# Designing a minibinder for a plasmid mobilization protein

The target is a plasmid mobilization protein from Lachnospiraceae, or possibly one domain of it.

Target sequence: MRPEDTSILINISSADKAKIKERMKNAGTKNMSAYIRKQAIDGYIVVLDLSDVREVLKLLGELCSNVRLYLKKADMLGTASREDMEKILEKQSELLNEMRKITNRLAEIY

The starting design, a helical minibinder of 76 residues: GDSLYDALDALEALSDAVKRAVEEGDTSELDDRLDDFKDAFERAVEDPDAPEEVVAIIAAFGAVLEILLKALKRQQ

Predicted complex (target, then binder):
């Protein structure tokens, strides 16, 4: 042990420990500390901001309702409403902007 | 037609499954609901009466949900 070394204690289930050992075997290594350190330093953490996901799901629900109304009005009137389609496309742009927040965060970490 | 409403129904079911995964951590329905949507969407794509612009919009909604599904499964 080198003079400036420290240690980390983690609690894991026996099932998780077996999964780690299996991955180590496939990688051709027996040193668990070195393997864990490499994965933690070089690995990725995927983080979803749940408030962003909830907003995307809300916008998507509203878009689905707008598409249904567009289709029903087209059936009733025999012609599609350009104004209703423009509203759908504007809301779709809002959806894509909100998705950009999620994908940007994934690109920063992943 | 009926194919677009079926695709929207399947899309909303997929959206509900994603919401449950987010709120409750239950990802057990995600793959089945995605398969259901892809099946219904394929029928809408093949329907000559379905307006192309609506099919494209539904495709975008499906793509959004599939991205979220894949991200949620990575987090387990």
């Amino acid at each position: 042990m080198r003079p400036e070394d420290t240690s980390i204690l983690i609690n894991i289930s026996s099932a998780d420990k077996a999964k780690i050992k299996e991955r180590m075997k496939n990688a051709g290594t027996k040193n668990m500390s070195a393997y864990i350190r490499k994965q933690a330093i070089d690995g990725y953490i995927v983080v979803l901001d749940l408030s962003d996901v909830r907003e995307v799901l809300k916008l998507l629900g509203e878009l689905c309702s707008n598409v249904r109304l567009y289709l029903k009005k087209a059936d009733m009137l025999g012609t599609a409403s350009r104004e209703d389609m423009e509203k759908i496309l504007e809301k779709q742009s809002e959806l894509l902007n909100e998705m950009r927040k999620i994908t940007n965060r994934l690109a920063e970490i992943y | 037609g009926d194919s677009l409403y079926d695709a929207l129904d399947a899309l909303e079911a997929l959206s509900d499954a994603v919401k449950r995964a987010v709120e409750e951590g239950d990802t057990s329905e995600l793959d089945d609901r995605l398969d259901d949507f892809k099946d219904a969407f394929e029928r809408a794509v093949e329907d000559p009466d379905a307006p192309e612009e609506v099919v494209a919009i539904i495709a975008a909604f499906g793509a959004v949900l599939e991205i979220l599904l894949k991200a949620l499964k990575r987090q387990q």

The site is a largely hydrophobic surface on the target's helices, spanning Leu50 to Leu106, with Val46 and Leu48 on an adjoining loop. Every structure and binding outcome here is computed, and none comes from an experiment.

Each trial changes the template, meaning the best design so far, and is compared with it. Changed residues always belong to the binder.

## Trial 1: E53R

Q: What happens when Glu53 in helix 3 becomes arginine?

A: The modelled interface deteriorates sharply. Glu53 only grazes target Tyr70 and Met85, whereas Arg53 lies against Leu89. Binder Ile57 leaves target Met85 and Ile88 for Gln92, and binder Val22 loses target Leu50. The longer, oppositely charged side chain may shift how the whole binder sits.

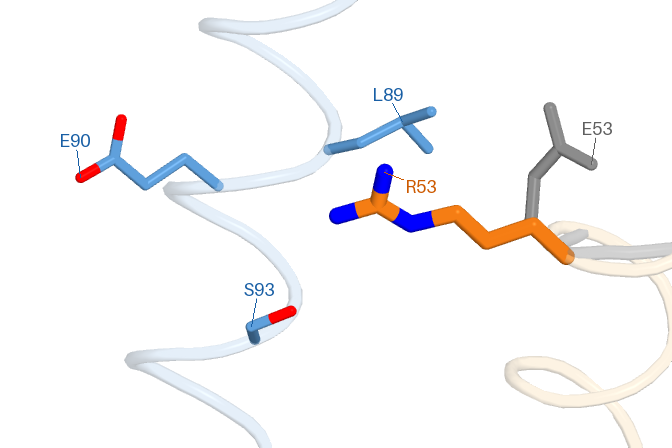
E53R near target Leu89, Glu90 and Ser93, with the old binder overlaid on the new pose, the old side chain gray, the new one orange and target residues blue. Dashes in these pictures mark polar contacts in a single prediction; some don't hold up in repeat predictions, and the text doesn't count them.

## Trial 2: L72S

Q: How does serine compare with Leu72, late in helix 3?

A: The modelled interface deteriorates badly. Leu72 rests on target Leu48, but the serine variant cannot be placed reliably. A small polar side chain probably leaves that hydrophobic loop residue poorly covered.

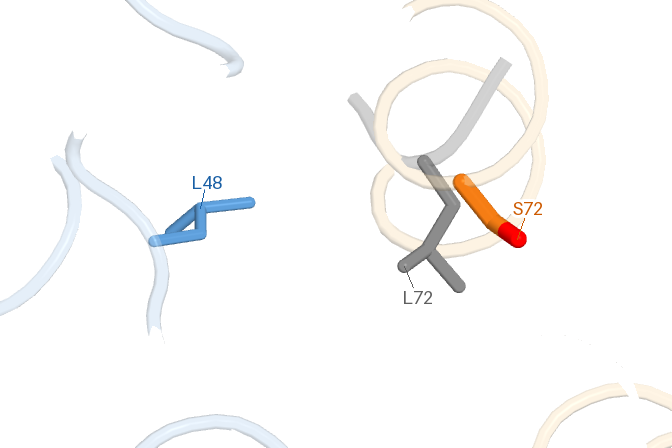
L72S beside target Leu48.

## Trial 3: A71Y

Q: What follows from replacing Ala71 in helix 3 with tyrosine?

A: A large deterioration of the modelled interface follows. Alanine sits against target Leu48, while tyrosine meets Val46 and Leu106 instead. The ring may be too large to let the helix nestle against the loop.

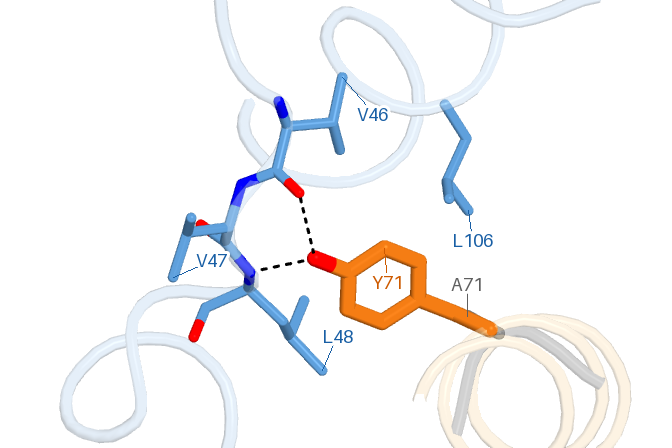
A71Y among target Val46, Val47, Leu48 and Leu106.

## Trial 4: S3R+L8A+V64L

Q: How does the design fare with Arg3 and Ala8 in helix 1 and Leu64 in helix 3?

A: The modelled interface deteriorates greatly, leaving no dependable pose. In the template, Ser3 has no lasting partner, Leu8 covers target Cys64, Val67 and Arg68, and Val64 meets target Met99. Shrinking Leu8 could leave a cavity, but the changes cannot be judged separately.

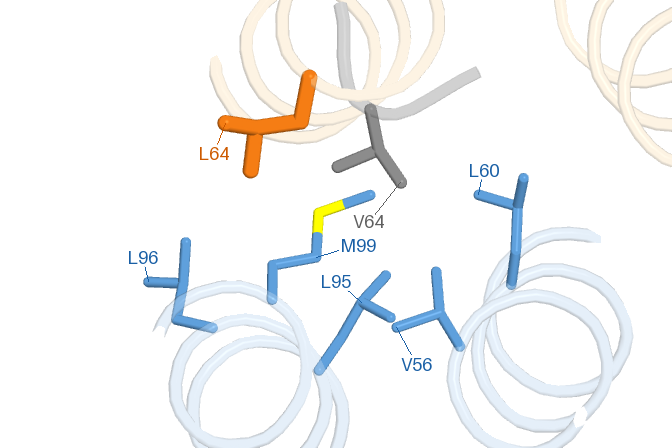
V64L near target Val56, Leu60, Leu95, Leu96 and Met99.

## Trial 5: L4W

Q: What does tryptophan do in place of Leu4, at the start of helix 1?

A: It makes the modelled interface deteriorate severely. Leu4 leans on target Leu71, whereas the variant's position is uncertain. Both side chains are hydrophobic, so bulk or shape is the likelier cause.

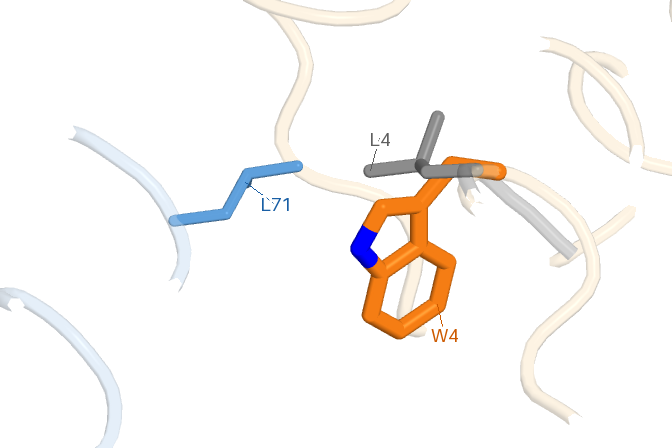
L4W beside target Leu71, with the variant overlaid on the earlier pose.

## Trial 6: Y5W

Q: What is the effect of exchanging Tyr5 in helix 1 for tryptophan?

A: The modelled interface deteriorates markedly. Trp5 keeps tyrosine's contact with target Leu71 and adds Arg68. However, binder Leu8 loses target Cys64, and binder Phe61 trades target Leu60 and Leu95 for Val67. The larger ring system seems to disturb the packing elsewhere.

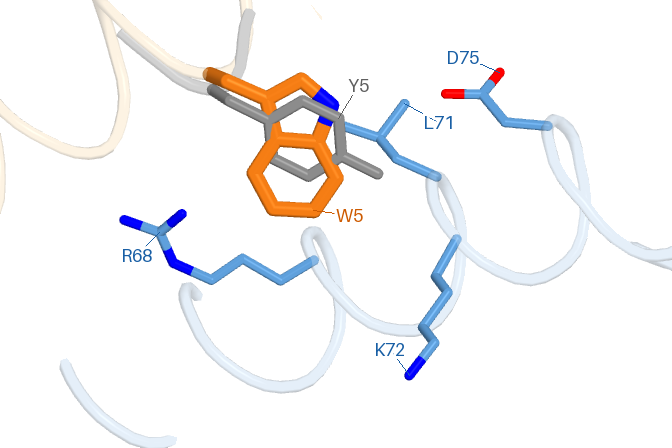
Y5W with target Arg68, Leu71, Lys72 and Asp75.

## Trial 7: L8Y

Q: How does tyrosine fare at position 8 in helix 1?

A: The modelled interface deteriorates steeply. Leucine lies across target Cys64, Val67 and Arg68, but with tyrosine no trustworthy pose emerges. A long, rigid ring with a polar tip plausibly fits this space poorly.

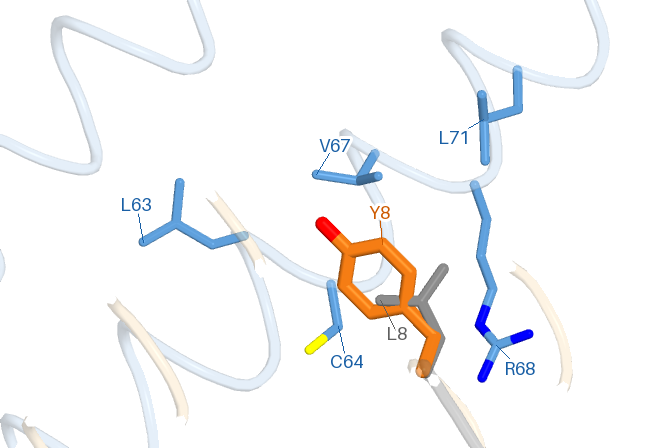
L8Y near target Leu63, Cys64, Val67, Arg68 and Leu71, with the variant overlaid on the earlier pose.

## Trial 8: S15A+E23D+E46D

Q: What comes of Ala15 and Asp23 in helix 1, together with Asp46 in helix 2?

A: The modelled interface improves, and this design becomes the template. Glu23 only brushes target Arg54, while the shorter Asp23 forms a salt bridge with it. Ala15, like serine, lightly touches target Leu57 and Leu60, and neither acid at position 46 has a steady partner. The salt bridge may help, as may alanine's preference for helices, but no change is isolated.

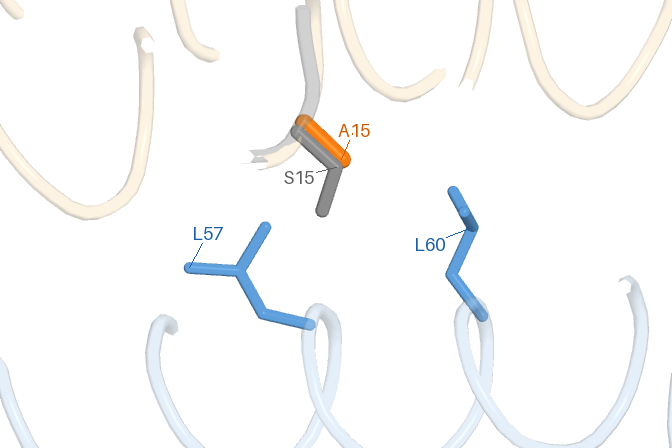
S15A near target Leu57 and Leu60.

## Trial 9: R20K

Q: What happens when lysine replaces Arg20 in helix 1?

A: The modelled interface stays about the same, and the change is not kept. Neither residue steadily contacts the target, and the positive charge is preserved.

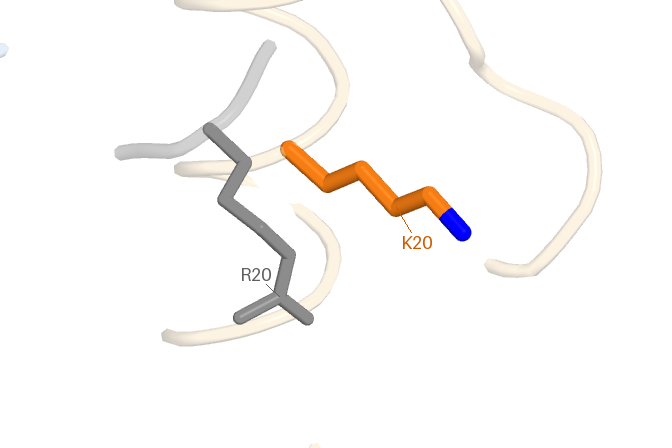
R20K, with no target residue close enough to be drawn.

## Trial 10: P51D

Q: How does the design respond to aspartate at Pro51, in the loop before helix 3?

A: The modelled interface improves, so Asp51 joins the template. Proline has no stable target contact, and aspartate only skims target Tyr70. Farther away, binder Arg74 gains a contact with target Tyr44. These contacts explain little, though removing proline's backbone constraint may let the loop settle differently.

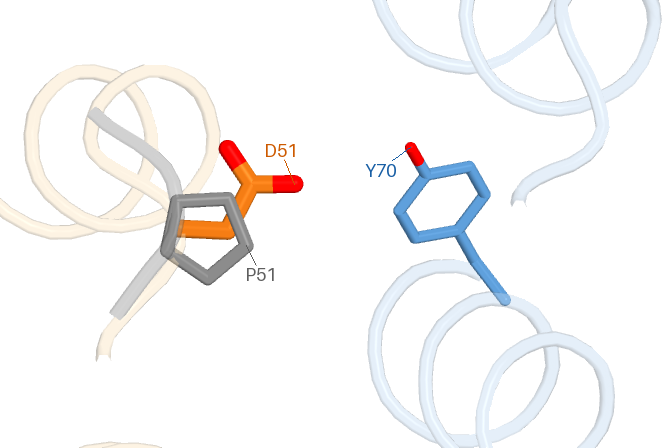
P51D beside target Tyr70.

## Trial 11: F61N

Q: What results when Phe61, in the middle of helix 3, becomes asparagine?

A: The modelled interface improves, and Asn61 is carried forward. Phenylalanine contacts target Leu60, Leu63, Cys64, Gln92 and Leu95. Asparagine stays against Leu60 and hydrogen-bonds to Gln92.

Elsewhere, binder Ile57 gains target Ile88, binder Val64 gains target Leu95, and binder Asp51 hydrogen-bonds to target Tyr70, although the contact with target Tyr44 disappears. A smaller side chain with a polar partner may let its neighbors fit more closely.

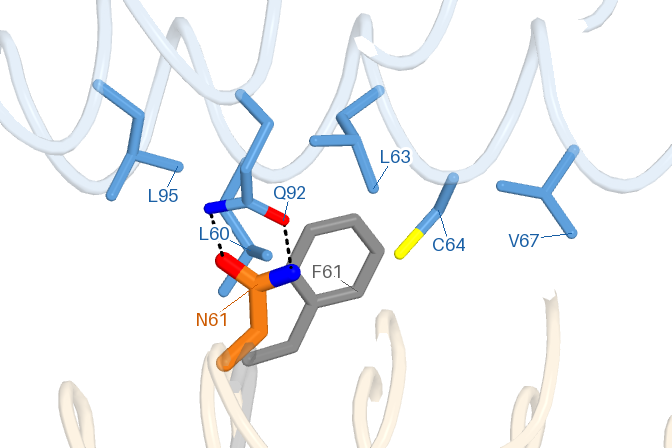
F61N among target Leu60, Leu63, Cys64, Val67, Gln92 and Leu95.

## Trial 12: L8I

Q: How does isoleucine compare with Leu8 in helix 1?

A: The modelled interface is essentially unchanged, so Leu8 remains. In this template leucine contacts target Val67 and Arg68, and isoleucine adds Cys64. Set beside the tyrosine result, this suggests that the position suits a medium-sized aliphatic side chain.

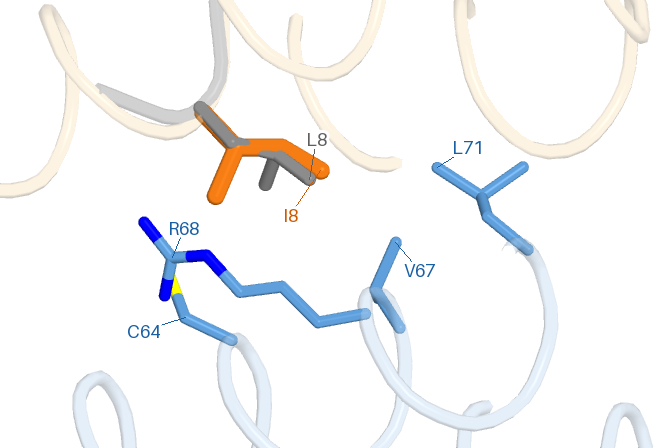
L8I with target Cys64, Val67, Arg68 and Leu71.

## Trial 13: I67W

Q: What does tryptophan do in place of Ile67 in helix 3?

A: It leaves the modelled interface about level and is not adopted. Isoleucine meets target Met99, while tryptophan also reaches Ile102, Thr103 and Leu106. Binder Asn61 gains target Leu63, but binder Leu68 loses target Ile102. There appears to be room for bulk, with gains perhaps offset by that loss.

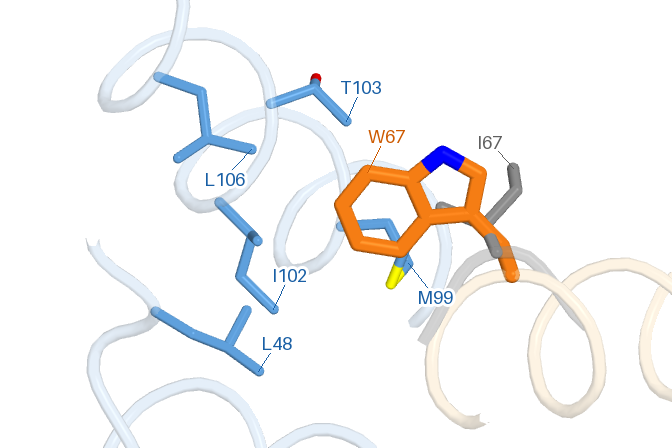
I67W near target Leu48, Met99, Ile102, Thr103 and Leu106.

## Trial 14: L8Y+L65F+L72V

Q: What is the combined effect of Tyr8 in helix 1 with Phe65 and Val72 in helix 3?

A: The modelled interface deteriorates heavily. Tyr8 keeps target Val67 but trades Arg68 for Cys64. Phe65 adds target Leu57 to the existing Leu60 contact, and Val72 scarcely reaches target Leu48. Binder Val22 and Leu68 lose target Val53 and Ile102, respectively. L8Y was damaging alone on an earlier template, which makes it a suspect, but the other changes may contribute.

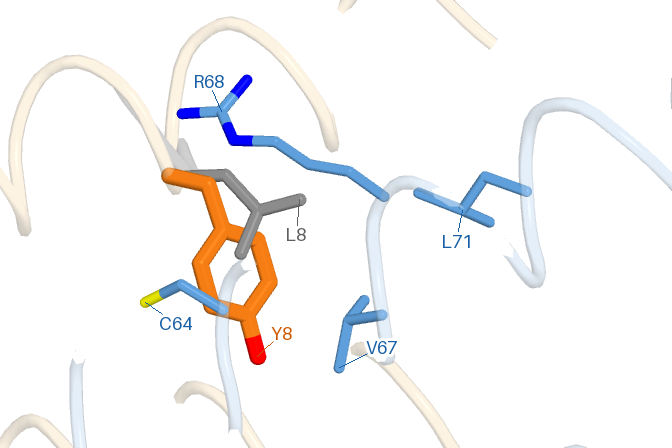
L8Y with target Cys64, Val67, Arg68 and Leu71.

## Trial 15: V54L

Q: What happens when Val54, early in helix 3, becomes leucine?

A: The modelled interface holds roughly steady, and the template keeps valine. Both contact target Tyr70 and Leu71, and leucine extends to Val67 and Met85. Binder Ile57 loses that same Met85, so the packing may simply be redistributed.

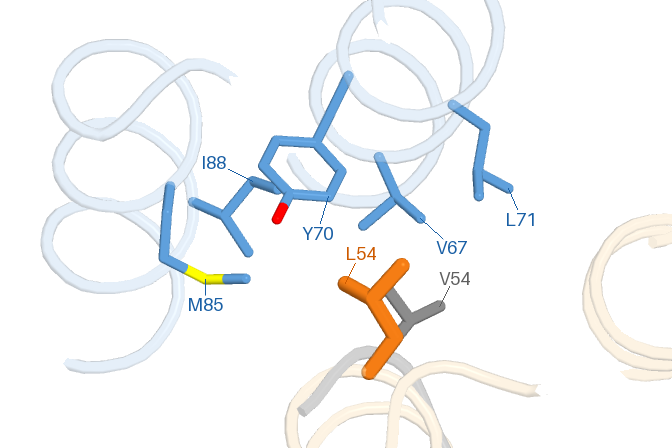
V54L among target Val67, Tyr70, Leu71, Met85 and Ile88.

## Trial 16: E12D+K19R+D51S

Q: How do Asp12 and Arg19 in helix 1 fare together with Ser51 in the loop?

A: The modelled interface shows little change, and none is retained. Asp12 preserves glutamate's salt bridge to target Arg68 but loses Cys64. Arg19 rests on target Leu57 as lysine does. Ser51 gives up the hydrogen bond to target Tyr70, while the backbone of binder Leu8 gains one to target Arg68. Conserving the charges in helix 1 may be enough, though opposing effects could cancel.

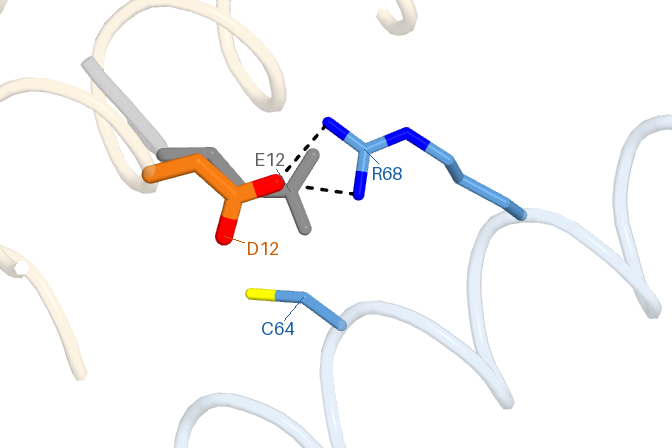
E12D near target Cys64 and Arg68.

## Trial 17: D51V

Q: What follows from replacing Asp51 in the loop with valine?

A: The modelled interface neither improves nor deteriorates appreciably, so Asp51 stays. Valine cannot make aspartate's hydrogen bond and only grazes target Tyr70. That bond seems dispensable, suggesting that the earlier gain owes more to removing proline.

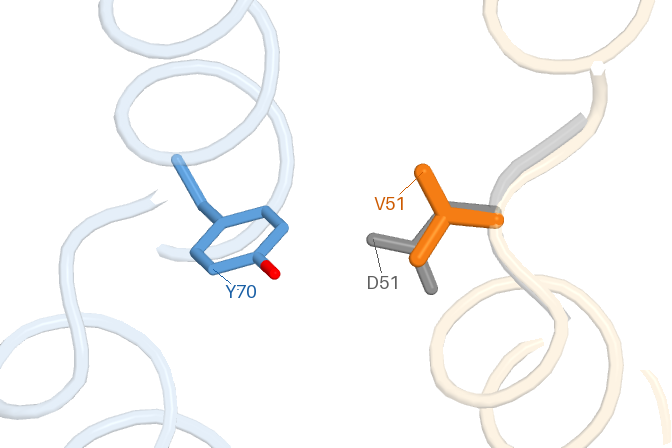
D51V beside target Tyr70.

## Trial 18: Y5F+D51E+I57L

Q: What comes of Phe5 in helix 1, Glu51 in the loop and Leu57 in helix 3?

A: The modelled interface remains much as it is, and the template stands. Here Tyr5 contacts target Leu71 and hydrogen-bonds to Asp75 and the Lys72 backbone. Phenylalanine lacks the hydroxyl but lies against Arg68, Leu71 and Lys72. Glu51 keeps the hydrogen bond to target Tyr70 and also leans on it. Binder Leu57 retains target Met85 and Ile88, exchanging Leu89 for Gln92. Similar sizes and chemistry probably explain the tolerance.

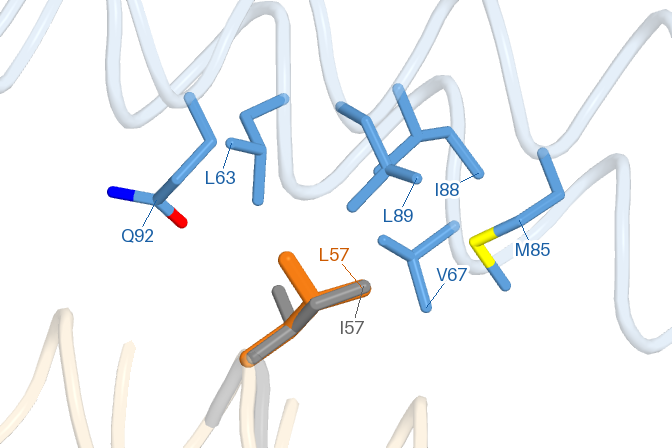
I57L among target Leu63, Val67, Met85, Ile88, Leu89 and Gln92.

## The final design

The best design overall is the one from trial 11, carrying S15A+E23D+E46D+P51D+F61N. Its modelled interface is confidently predicted and greatly improved over the start.

Final sequence: GDSLYDALDALEALADAVKRAVDEGDTSELDDRLDDFKDAFERAVDDPDADEEVVAIIAANGAVLEILLKALKRQQ

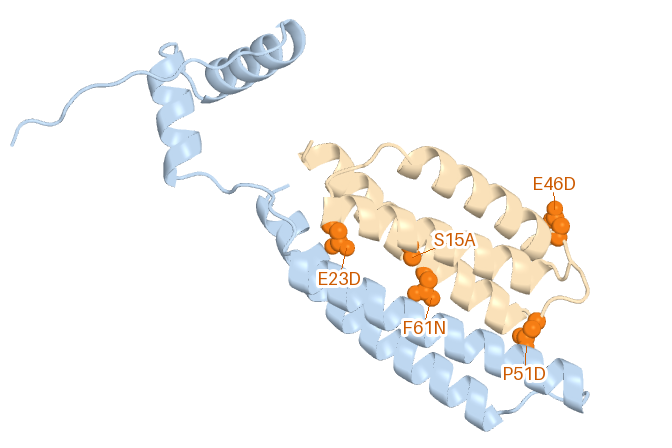
The final complex, with the target pale blue, the binder pale orange and the side chains that differ from the start as orange spheres.

## What this target wants from a binder

The predictions favor two helices presenting well-fitted hydrophobic side chains. In binder helix 1, Leu4 and a single aromatic ring at position 5 cover target Leu71, while leucine or isoleucine at position 8 meets target Val67 and Arg68. In binder helix 3, aliphatic residues at 54 and 57 cover the patch around target Tyr70, Leu71 and Met85. Binder Val64, Ile67 and Leu68 surround target Met99, and a small Ala71 and a full-length Leu72 sit against target Leu48.

Among polar residues, the predictions favor asparagine over phenylalanine at binder position 61, facing target Gln92. The final model also pairs binder acids at 9 and 12 with target Arg68, and at 23 with target Arg54, although these are not tested individually. Binder position 51 accepts several residues, with proline less favored.

The predictions argue against tryptophan at binder positions 4 and 5, tyrosine at 8 and 71, arginine at 53 and serine at 72. Extra bulk is tolerated at 54 and 67, but wider contact there brings no clear predicted gain.